Researcher: The starting design is a 68-residue minibinder against Altered inheritance of mitochondria protein 41, from leotiomyceta.

Target: MFTPLRFSAARFGLRAVRCNSTAASGTPPLMSKIRTDLKTAMRAKDTTRLNVLRAIISETNNAAKTPTPIQTDVQLLSLIRKRVAASKDAAKQFEEAGRADLKEKEDAQVVVLEEYAGQVETMGTDEIKQAVSQTISSLKESGKKADIGTVLKTIFAPGGALDGKPVEKAEVAKIAKETVAST

Starting design: QERRVEHEIASAIGHLKKNRPKLRKRIVKKIKKAGGLSGAARVMMKHRFELRGYPNLMMALDIYAYNQ

In silico complex, binder last:
């Protein structure tokens, strides 16, 4: 399990203020919106949105009891994307089980999840690819091995190309793995 | 609670595809005929001994049954 010390420092330096409000202290802006939208969904009796928002809140509360609490919108985006993947797999399994009713329920939840995922601003794929390529080139110029482990260690290290940037570490690792394999 | 057990049922069915394909086939056949999420949950409960390797599912089923 990875629990970088940077979470504490990143909160002060990486704290996004692009949510629709000047977010107070430690609450991620998307989480604040989710809690507000929960109340709106309750009043509107929007059952699908209620179920999605309650699930996100429940998982963030559970994460707070682990070494990897959710403290940023990027971390929350990671959770939401895991939920999207889980719901898509569940929809597939229910379809194969002949339960179209449960499949449609999962599909509707995916729509809501992707709505919230789309509100998080992250670094673009092309920008990440350039940072990875730059890091690989720098390692080779230093005479160092440009394997996946060294690239990821270097790129996220203090002063690295993606240090403090709004990126999902899993996406960076995927891109780095692909880039290393092609060179 | 219902969304939790729903996802744990789906996850177990998916994992059984690789690990216990004959068990998965029997469970899927029964779930197809079961009404609602509660019917799917009852099928999974009837197979609890065969599914005890899925502790998150067992916990979700217990919580679901308690809230019914």
């Amino acid at each position: 399990m990875f629990t970088p010390l940077r979470f504490s420092a990143a909160r002060f330096g990486l704290r996004a203020v692009r949510c629709n409000s000047t977010a107070a202290s430690g609450t991620p802006p998307l989480m604040s919106k989710i809690r507000t939208d929960l109340k709106t969904a309750m009043r509107a009796k929007d059952t699908t949105r209620l179920n999605v928002l309650r699930a996100i809140i429940s998982e963030t509360n559970n994460a707070a009891k682990t070494p990897t609490p959710i403290q940023t919108d990027v971390q929350l985006l990671s959770l939401i994307r895991k939920r999207v993947a889980a719901s898509k797999d569940a929809a597939k399994q229910f379809e194969e089980a002949g339960r179209a009713d449960l499949k449609e329920k999962e599909d509707a939840q995916v729509v809501v999840l992707e709505e919230y995922a789309g509100q998080v601003e992250t670094m673009g794929t092309d920008e990440i690819k350039q940072a990875v390529s730059q890091t690989i080139s720098s390692l080779k110029e230093s005479g160092k091995k440009a394997d996946i482990g060294t690239v990821l260690k270097t790129i996220f290290a203090p002063g690295g190309a993606l240090d403090g940037k709004p990126v999902e570490k899993a996406e960076v690792a995927k891109i780095a793995k692909e880039t290393v394999a092609s060179t | 609670q219902e969304r939790r057990v729903e996802h744990e049922i789906a996850s177990a069915i998916g994992h059984l595809k690789k690990n216990r394909p004959k068990l998965r086939k029997r469970i899927v056949k029964k779930i197809k005929k079961a009404g609602g999420l509660s019917g799917a949950a009852r099928v999974m409960m009837k197979h609890r001994f065969e599914l005890r390797g899925y502790p998150n599912l067992m916990m979700a089923l217990d919580i679901y049954a308690y809230n019914q």

How does it sit?

Modeller: All structures and outcomes here are computed predictions, not assay measurements. On the binder's first helix, A10 rests against target A90 and F94, and K17 pairs with target E96. On its second helix, V28 and K32 cover target A97, while the backbone of I31 and the following loop hydrogen-bonds to target R99. Any residue I don't label as the target's is the binder's.

Researcher: What happens with the swaps R3E and H7Q?

Modeller: R3 hydrogen-bonds to the backbone of target N51, while H7 bonds to target R83 and E106 and touches target S87. The mutant ranks lower than the start. It has no reliable placement, so neither swap can be singled out.

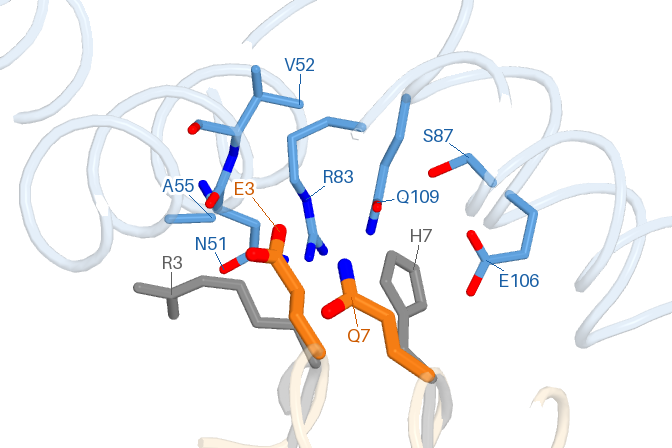
R3E and H7Q near target N51, R83 and E106, with old side chains gray, new ones orange and target residues blue. Each close-up shows one of several predicted models, with close polar atoms joined by dashes; only those that persist from model to model count as bonds in the text.

Researcher: And E6Q with G14L?

Modeller: E6 lies against target F94 and forms a salt bridge with target K105, close to the like charge of target E106. G14, further along the helix, grazes target Q93. The modelled interaction gets weaker, with no settled pose. Lost charge pairing or leucine's bulk could contribute.

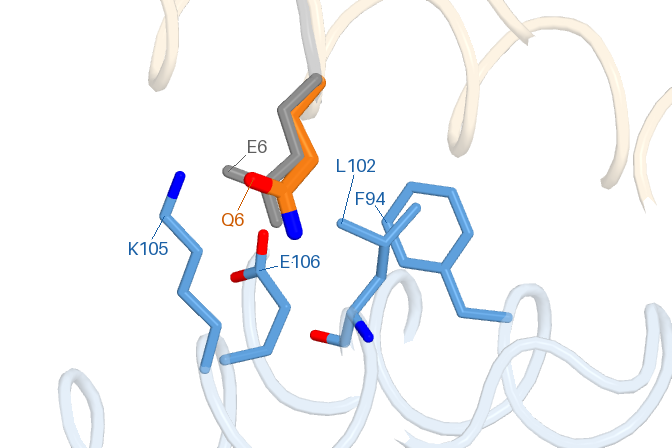
E6Q beside target F94, K105 and E106.

Researcher: What about E6R and G14A?

Modeller: These replace the same glutamate by target K105 and glycine by target Q93. The mutant comes out behind the start in the prediction. Its placement is uncertain, and contacts don't explain why.

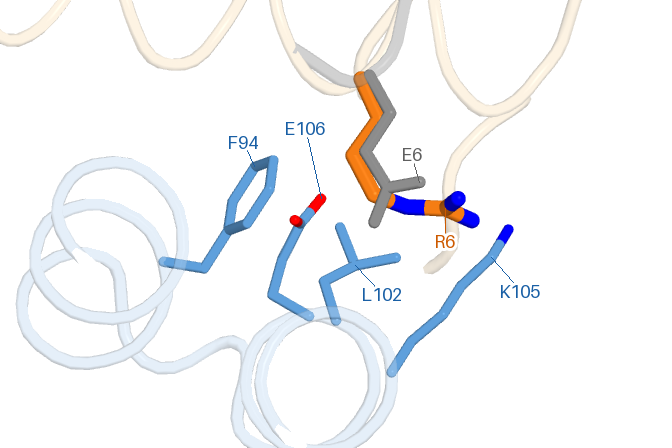
E6R beside target F94, L102, K105 and E106.

Researcher: How do H7Y and L37F fare?

Modeller: H7 links target R83 and E106, and L37, in the third helix, brushes target R99. This pair is inferior by the score and lacks a dependable pose. Tyrosine may be too large for histidine's polar site, though the phenylalanine could also matter.

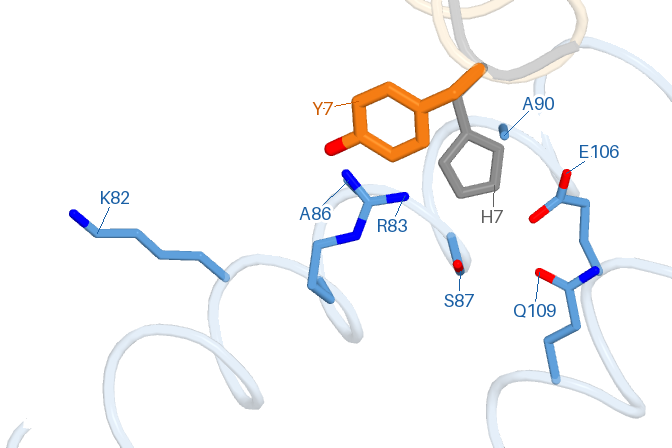
H7Y among target R83, A86, S87 and E106.

Researcher: Suppose H7K comes with G36L?

Modeller: Besides H7 and its hydrogen bonds, this alters a loop glycine whose backbone bonds to target R99. The combination is expected to reduce affinity, and no clear arrangement emerges. Lysine might be repelled by target R83, or the loop might need glycine's flexibility.

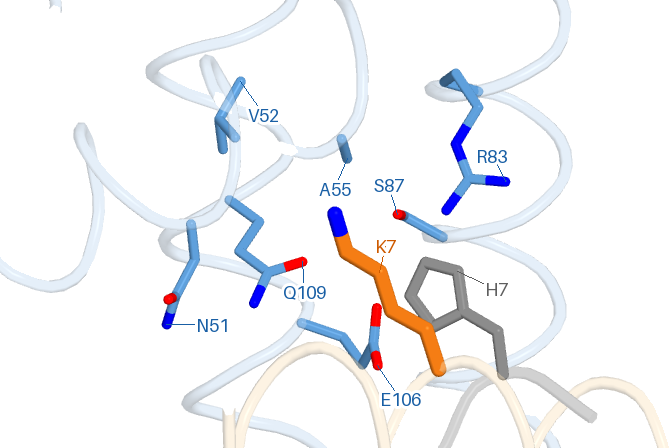
H7K near target R83, S87 and E106.

Researcher: And H7Q with A65E?

Modeller: H7 sits by target R83, S87 and E106, whereas A65, in the fourth helix, has no consistent target contact. The mutant ranks lower, without a trustworthy pose. Every mutant replacing H7 falls behind, suggesting that its compact, hydrogen-bonding ring suits the site, although it is never changed alone.

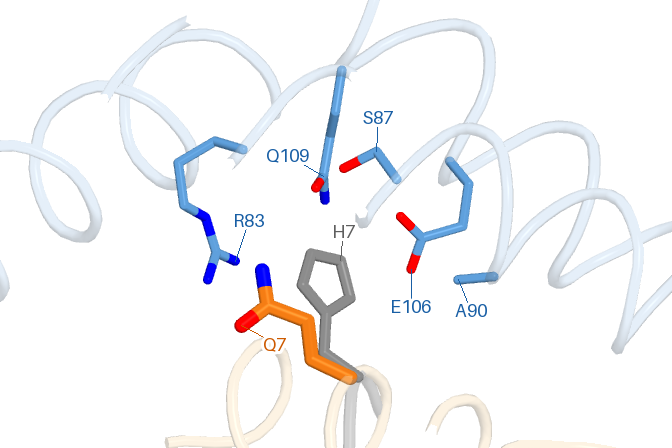
H7Q near target R83, S87, A90 and E106.

Researcher: What does E6R do alongside I13L?

Modeller: E6 pairs with target K105 but neighbours acidic target E106, and I13, in the first helix, skims target Q93. The modelled interaction gets much stronger, making this the current lead, with both swaps carried forward.

R6 forms a salt bridge with target E106, hydrogen-bonds to target Q109 and lies along target F94, L102 and K105. L13 only grazes target Q93 and A97. Elsewhere, L37 gains contact with target L102, while hydrogen bonds from R4 to target S58 and H7 to target E106 disappear. Turning repulsion into attraction plausibly helps, but E6R falls behind when paired with G14A, so arginine cannot take sole credit.

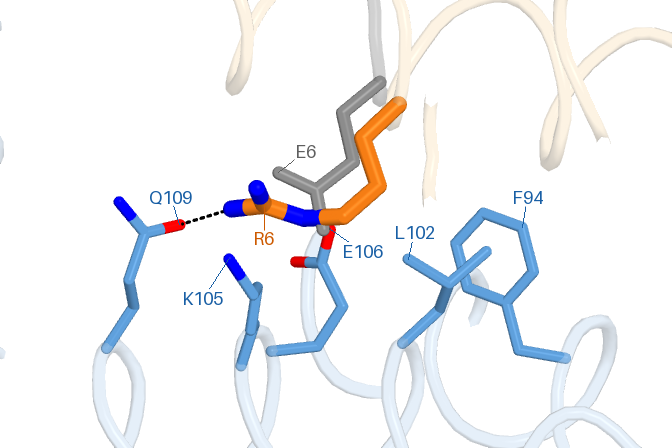
E6R with target F94, L102, K105, E106 and Q109.

Researcher: From there, what about L13N and A40E?

Modeller: L13 lightly meets target Q93 and A97, as A40, in the third helix, does target R99 and L102. The mutant ranks far below the current lead and cannot be placed reliably. Asparagine favors helices less than leucine does, and glutamate may sit poorly by target L102.

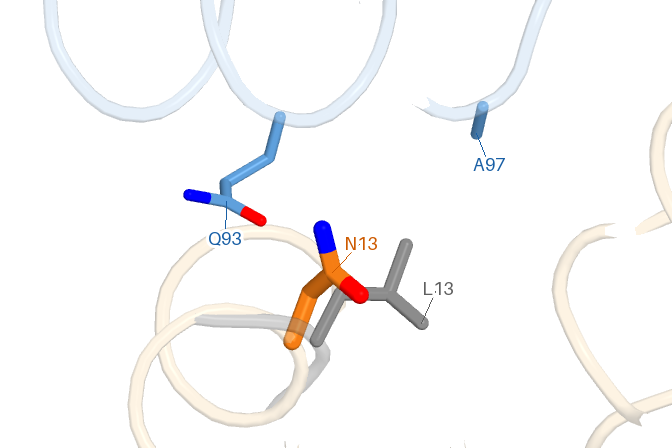
L13N beside target Q93 and A97.

Researcher: And R3E with A10I?

Modeller: In the current lead, R3 touches target A55 and Q109, near positively charged target R83. A10 nestles against target A90 and F94. The mutant is far inferior by the score, with no convincing pose. Branched isoleucine may not fit where alanine does.

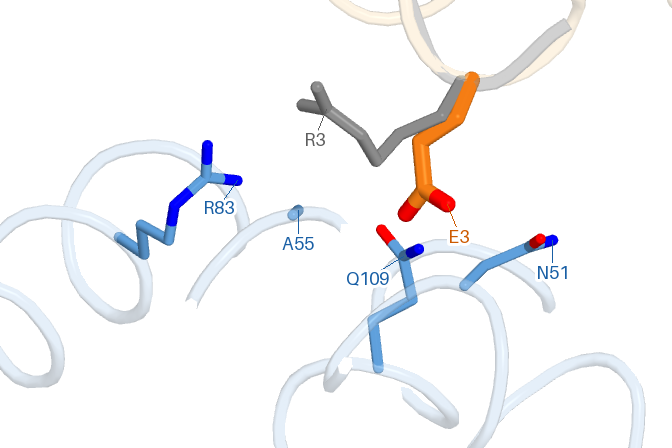
R3E near target N51, A55, R83 and Q109.

Researcher: What follows from L13D and V28W?

Modeller: L13 brushes target Q93 and A97, and V28 rests on that same alanine. These swaps are expected to reduce affinity sharply, and the new contacts are uncertain. Aspartate could destabilize the first helix, or tryptophan could crowd the second away from the target.

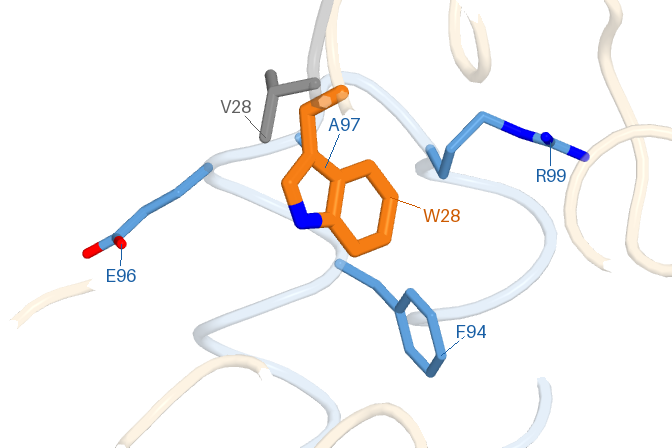
V28W near target F94, E96, A97 and R99.

Researcher: How about A10G with G14I?

Modeller: A10 contacts target A90 and F94, and G14's backbone now hydrogen-bonds to target Q93. The mutant comes out far behind in the prediction, its position unresolved. Glycine removes a packing methyl and may loosen the helix, while isoleucine may obstruct a close approach.

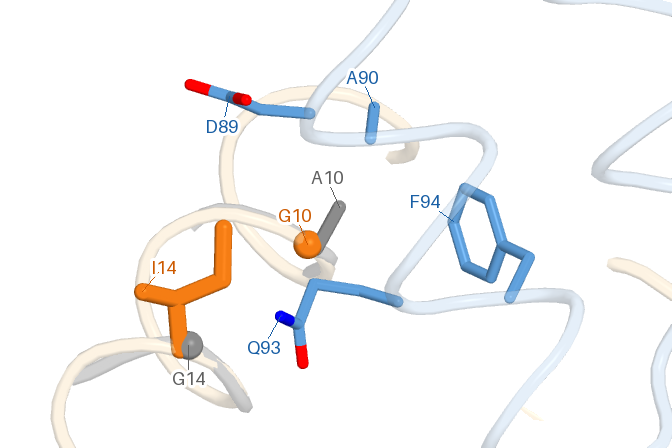
A10G and G14I facing target A90, Q93 and F94.

Researcher: And R3E paired with A40V?

Modeller: R3 lies against target A55 and Q109, near target R83, while A40 just reaches target R99 and L102. This mutant is superior by the score, and both swaps enter the current lead.

E3 forms a salt bridge with target R83 and a hydrogen bond with target Q109, whereas V40's contacts stay marginal. H7 gains packing against target A86 and hydrogen bonds to target S87 and E106, though R6 loses its packing against target L102, K105 and E106. Charge matching is a likely contributor, but it isn't isolated from A40V. The result also points toward A10I as the trouble in that earlier pairing with R3E.

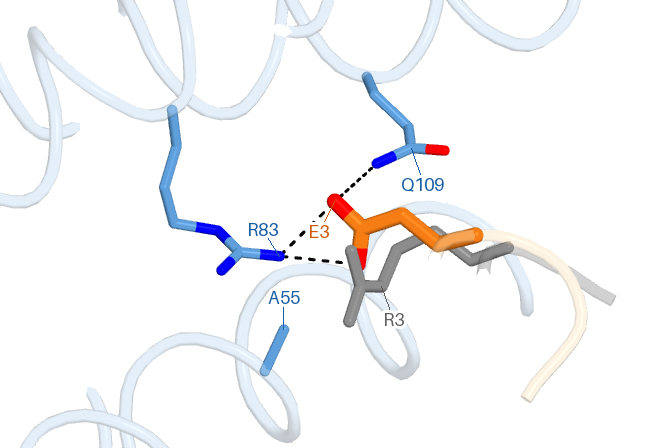
R3E with target A55, R83 and Q109.

Researcher: What do A34E and S38D do?

Modeller: A34, in the loop, bonds to target R99 through its backbone, and S38, in the third helix, has no lasting target contact. The mutant ranks about level, so the current lead stays. E34 keeps the backbone bond and D38 finds no steady partner, while G35 loses its backbone bond to target R99. Probably neither side chain matters much to the interface.

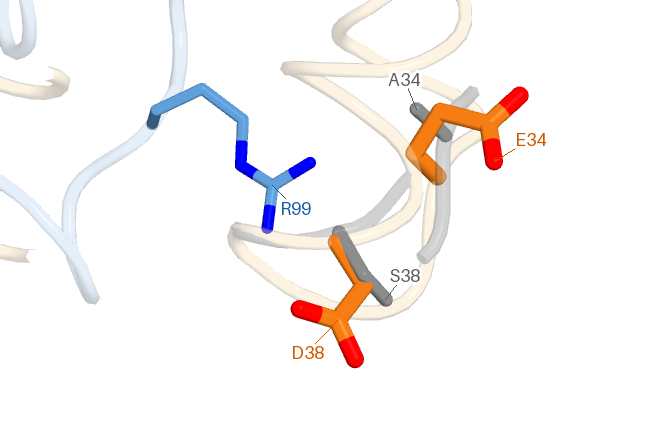
A34E and S38D with target R99.

Researcher: And G14A with R24Y?

Modeller: G14's backbone bonds to target Q93, and R24, in the second helix, pairs with target E96. The modelled interaction is essentially unchanged, and neither swap is kept. A14 rests against target Q93, Y24 only skims target E96, and G35's bond to target R99 is lost. The salt bridge may be dispensable, or alanine's packing may offset its loss.

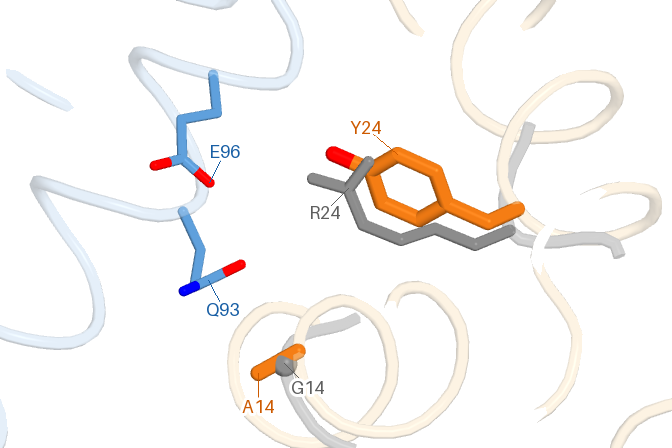
R24Y and G14A beside target Q93 and E96.

Researcher: What about L13Q and G14Q?

Modeller: L13 lightly touches target Q93 and A97, next to G14's backbone bond with target Q93. The mutant ranks far lower, with no well-defined pose. Every polar replacement of L13 accompanies a large drop, so it may support the binder's fold. Crowding at position 14 is also possible.

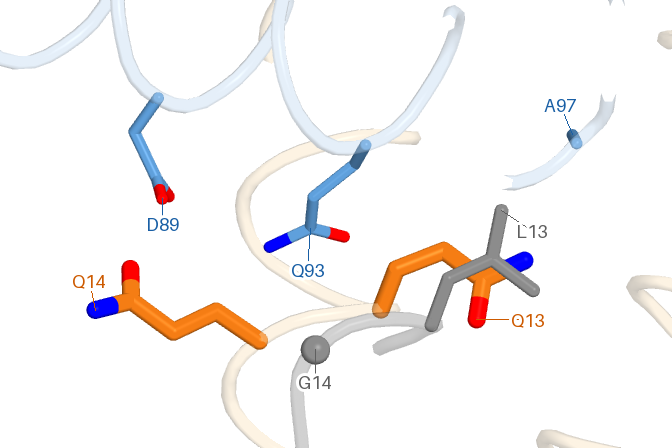
G14Q and L13Q near target D89, Q93 and A97.

Researcher: Which design ranks highest overall?

Modeller: The one carrying R3E, E6R, I13L and A40V. It comes out far ahead of the start in the prediction, with a confidently modelled interface.

Its sequence: QEERVRHEIASALGHLKKNRPKLRKRIVKKIKKAGGLSGVARVMMKHRFELRGYPNLMMALDIYAYNQ

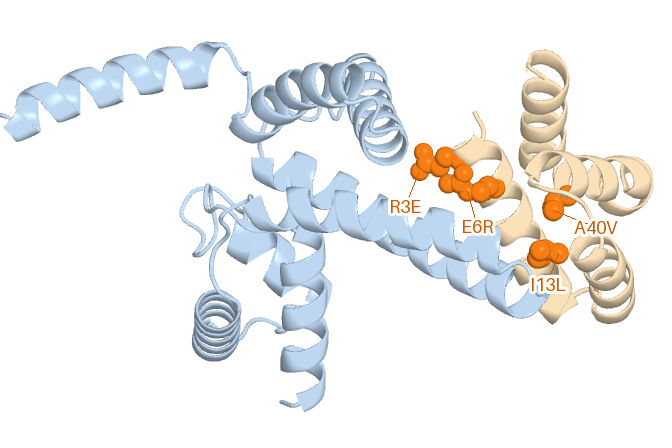
The final complex, with the target pale blue, the binder pale orange and side chains differing from the start as orange spheres.

Researcher: So what does this target want from a binder?

Modeller: The predictions favor a first helix with matching charges: E2 by target K105, E3 by target R83, R6 by target E106 and K17 by target E96. They also favor histidine at 7 by target S87 and E106, alanine at 10 against target A90 and F94, leucine at 13, and glycine or alanine at 14. Beyond that helix, V28 and K32 cover target A97, and the backbones of I31, A34 and G35 hold target R99.

Positions 24, 34 and 38 appear tolerant. The predictions argue against replacing H7, resizing A10, polar residues at 13, anything larger than alanine at 14, and possibly bulk at 28 or 36. Because the swaps come in pairs, each preference remains an inference.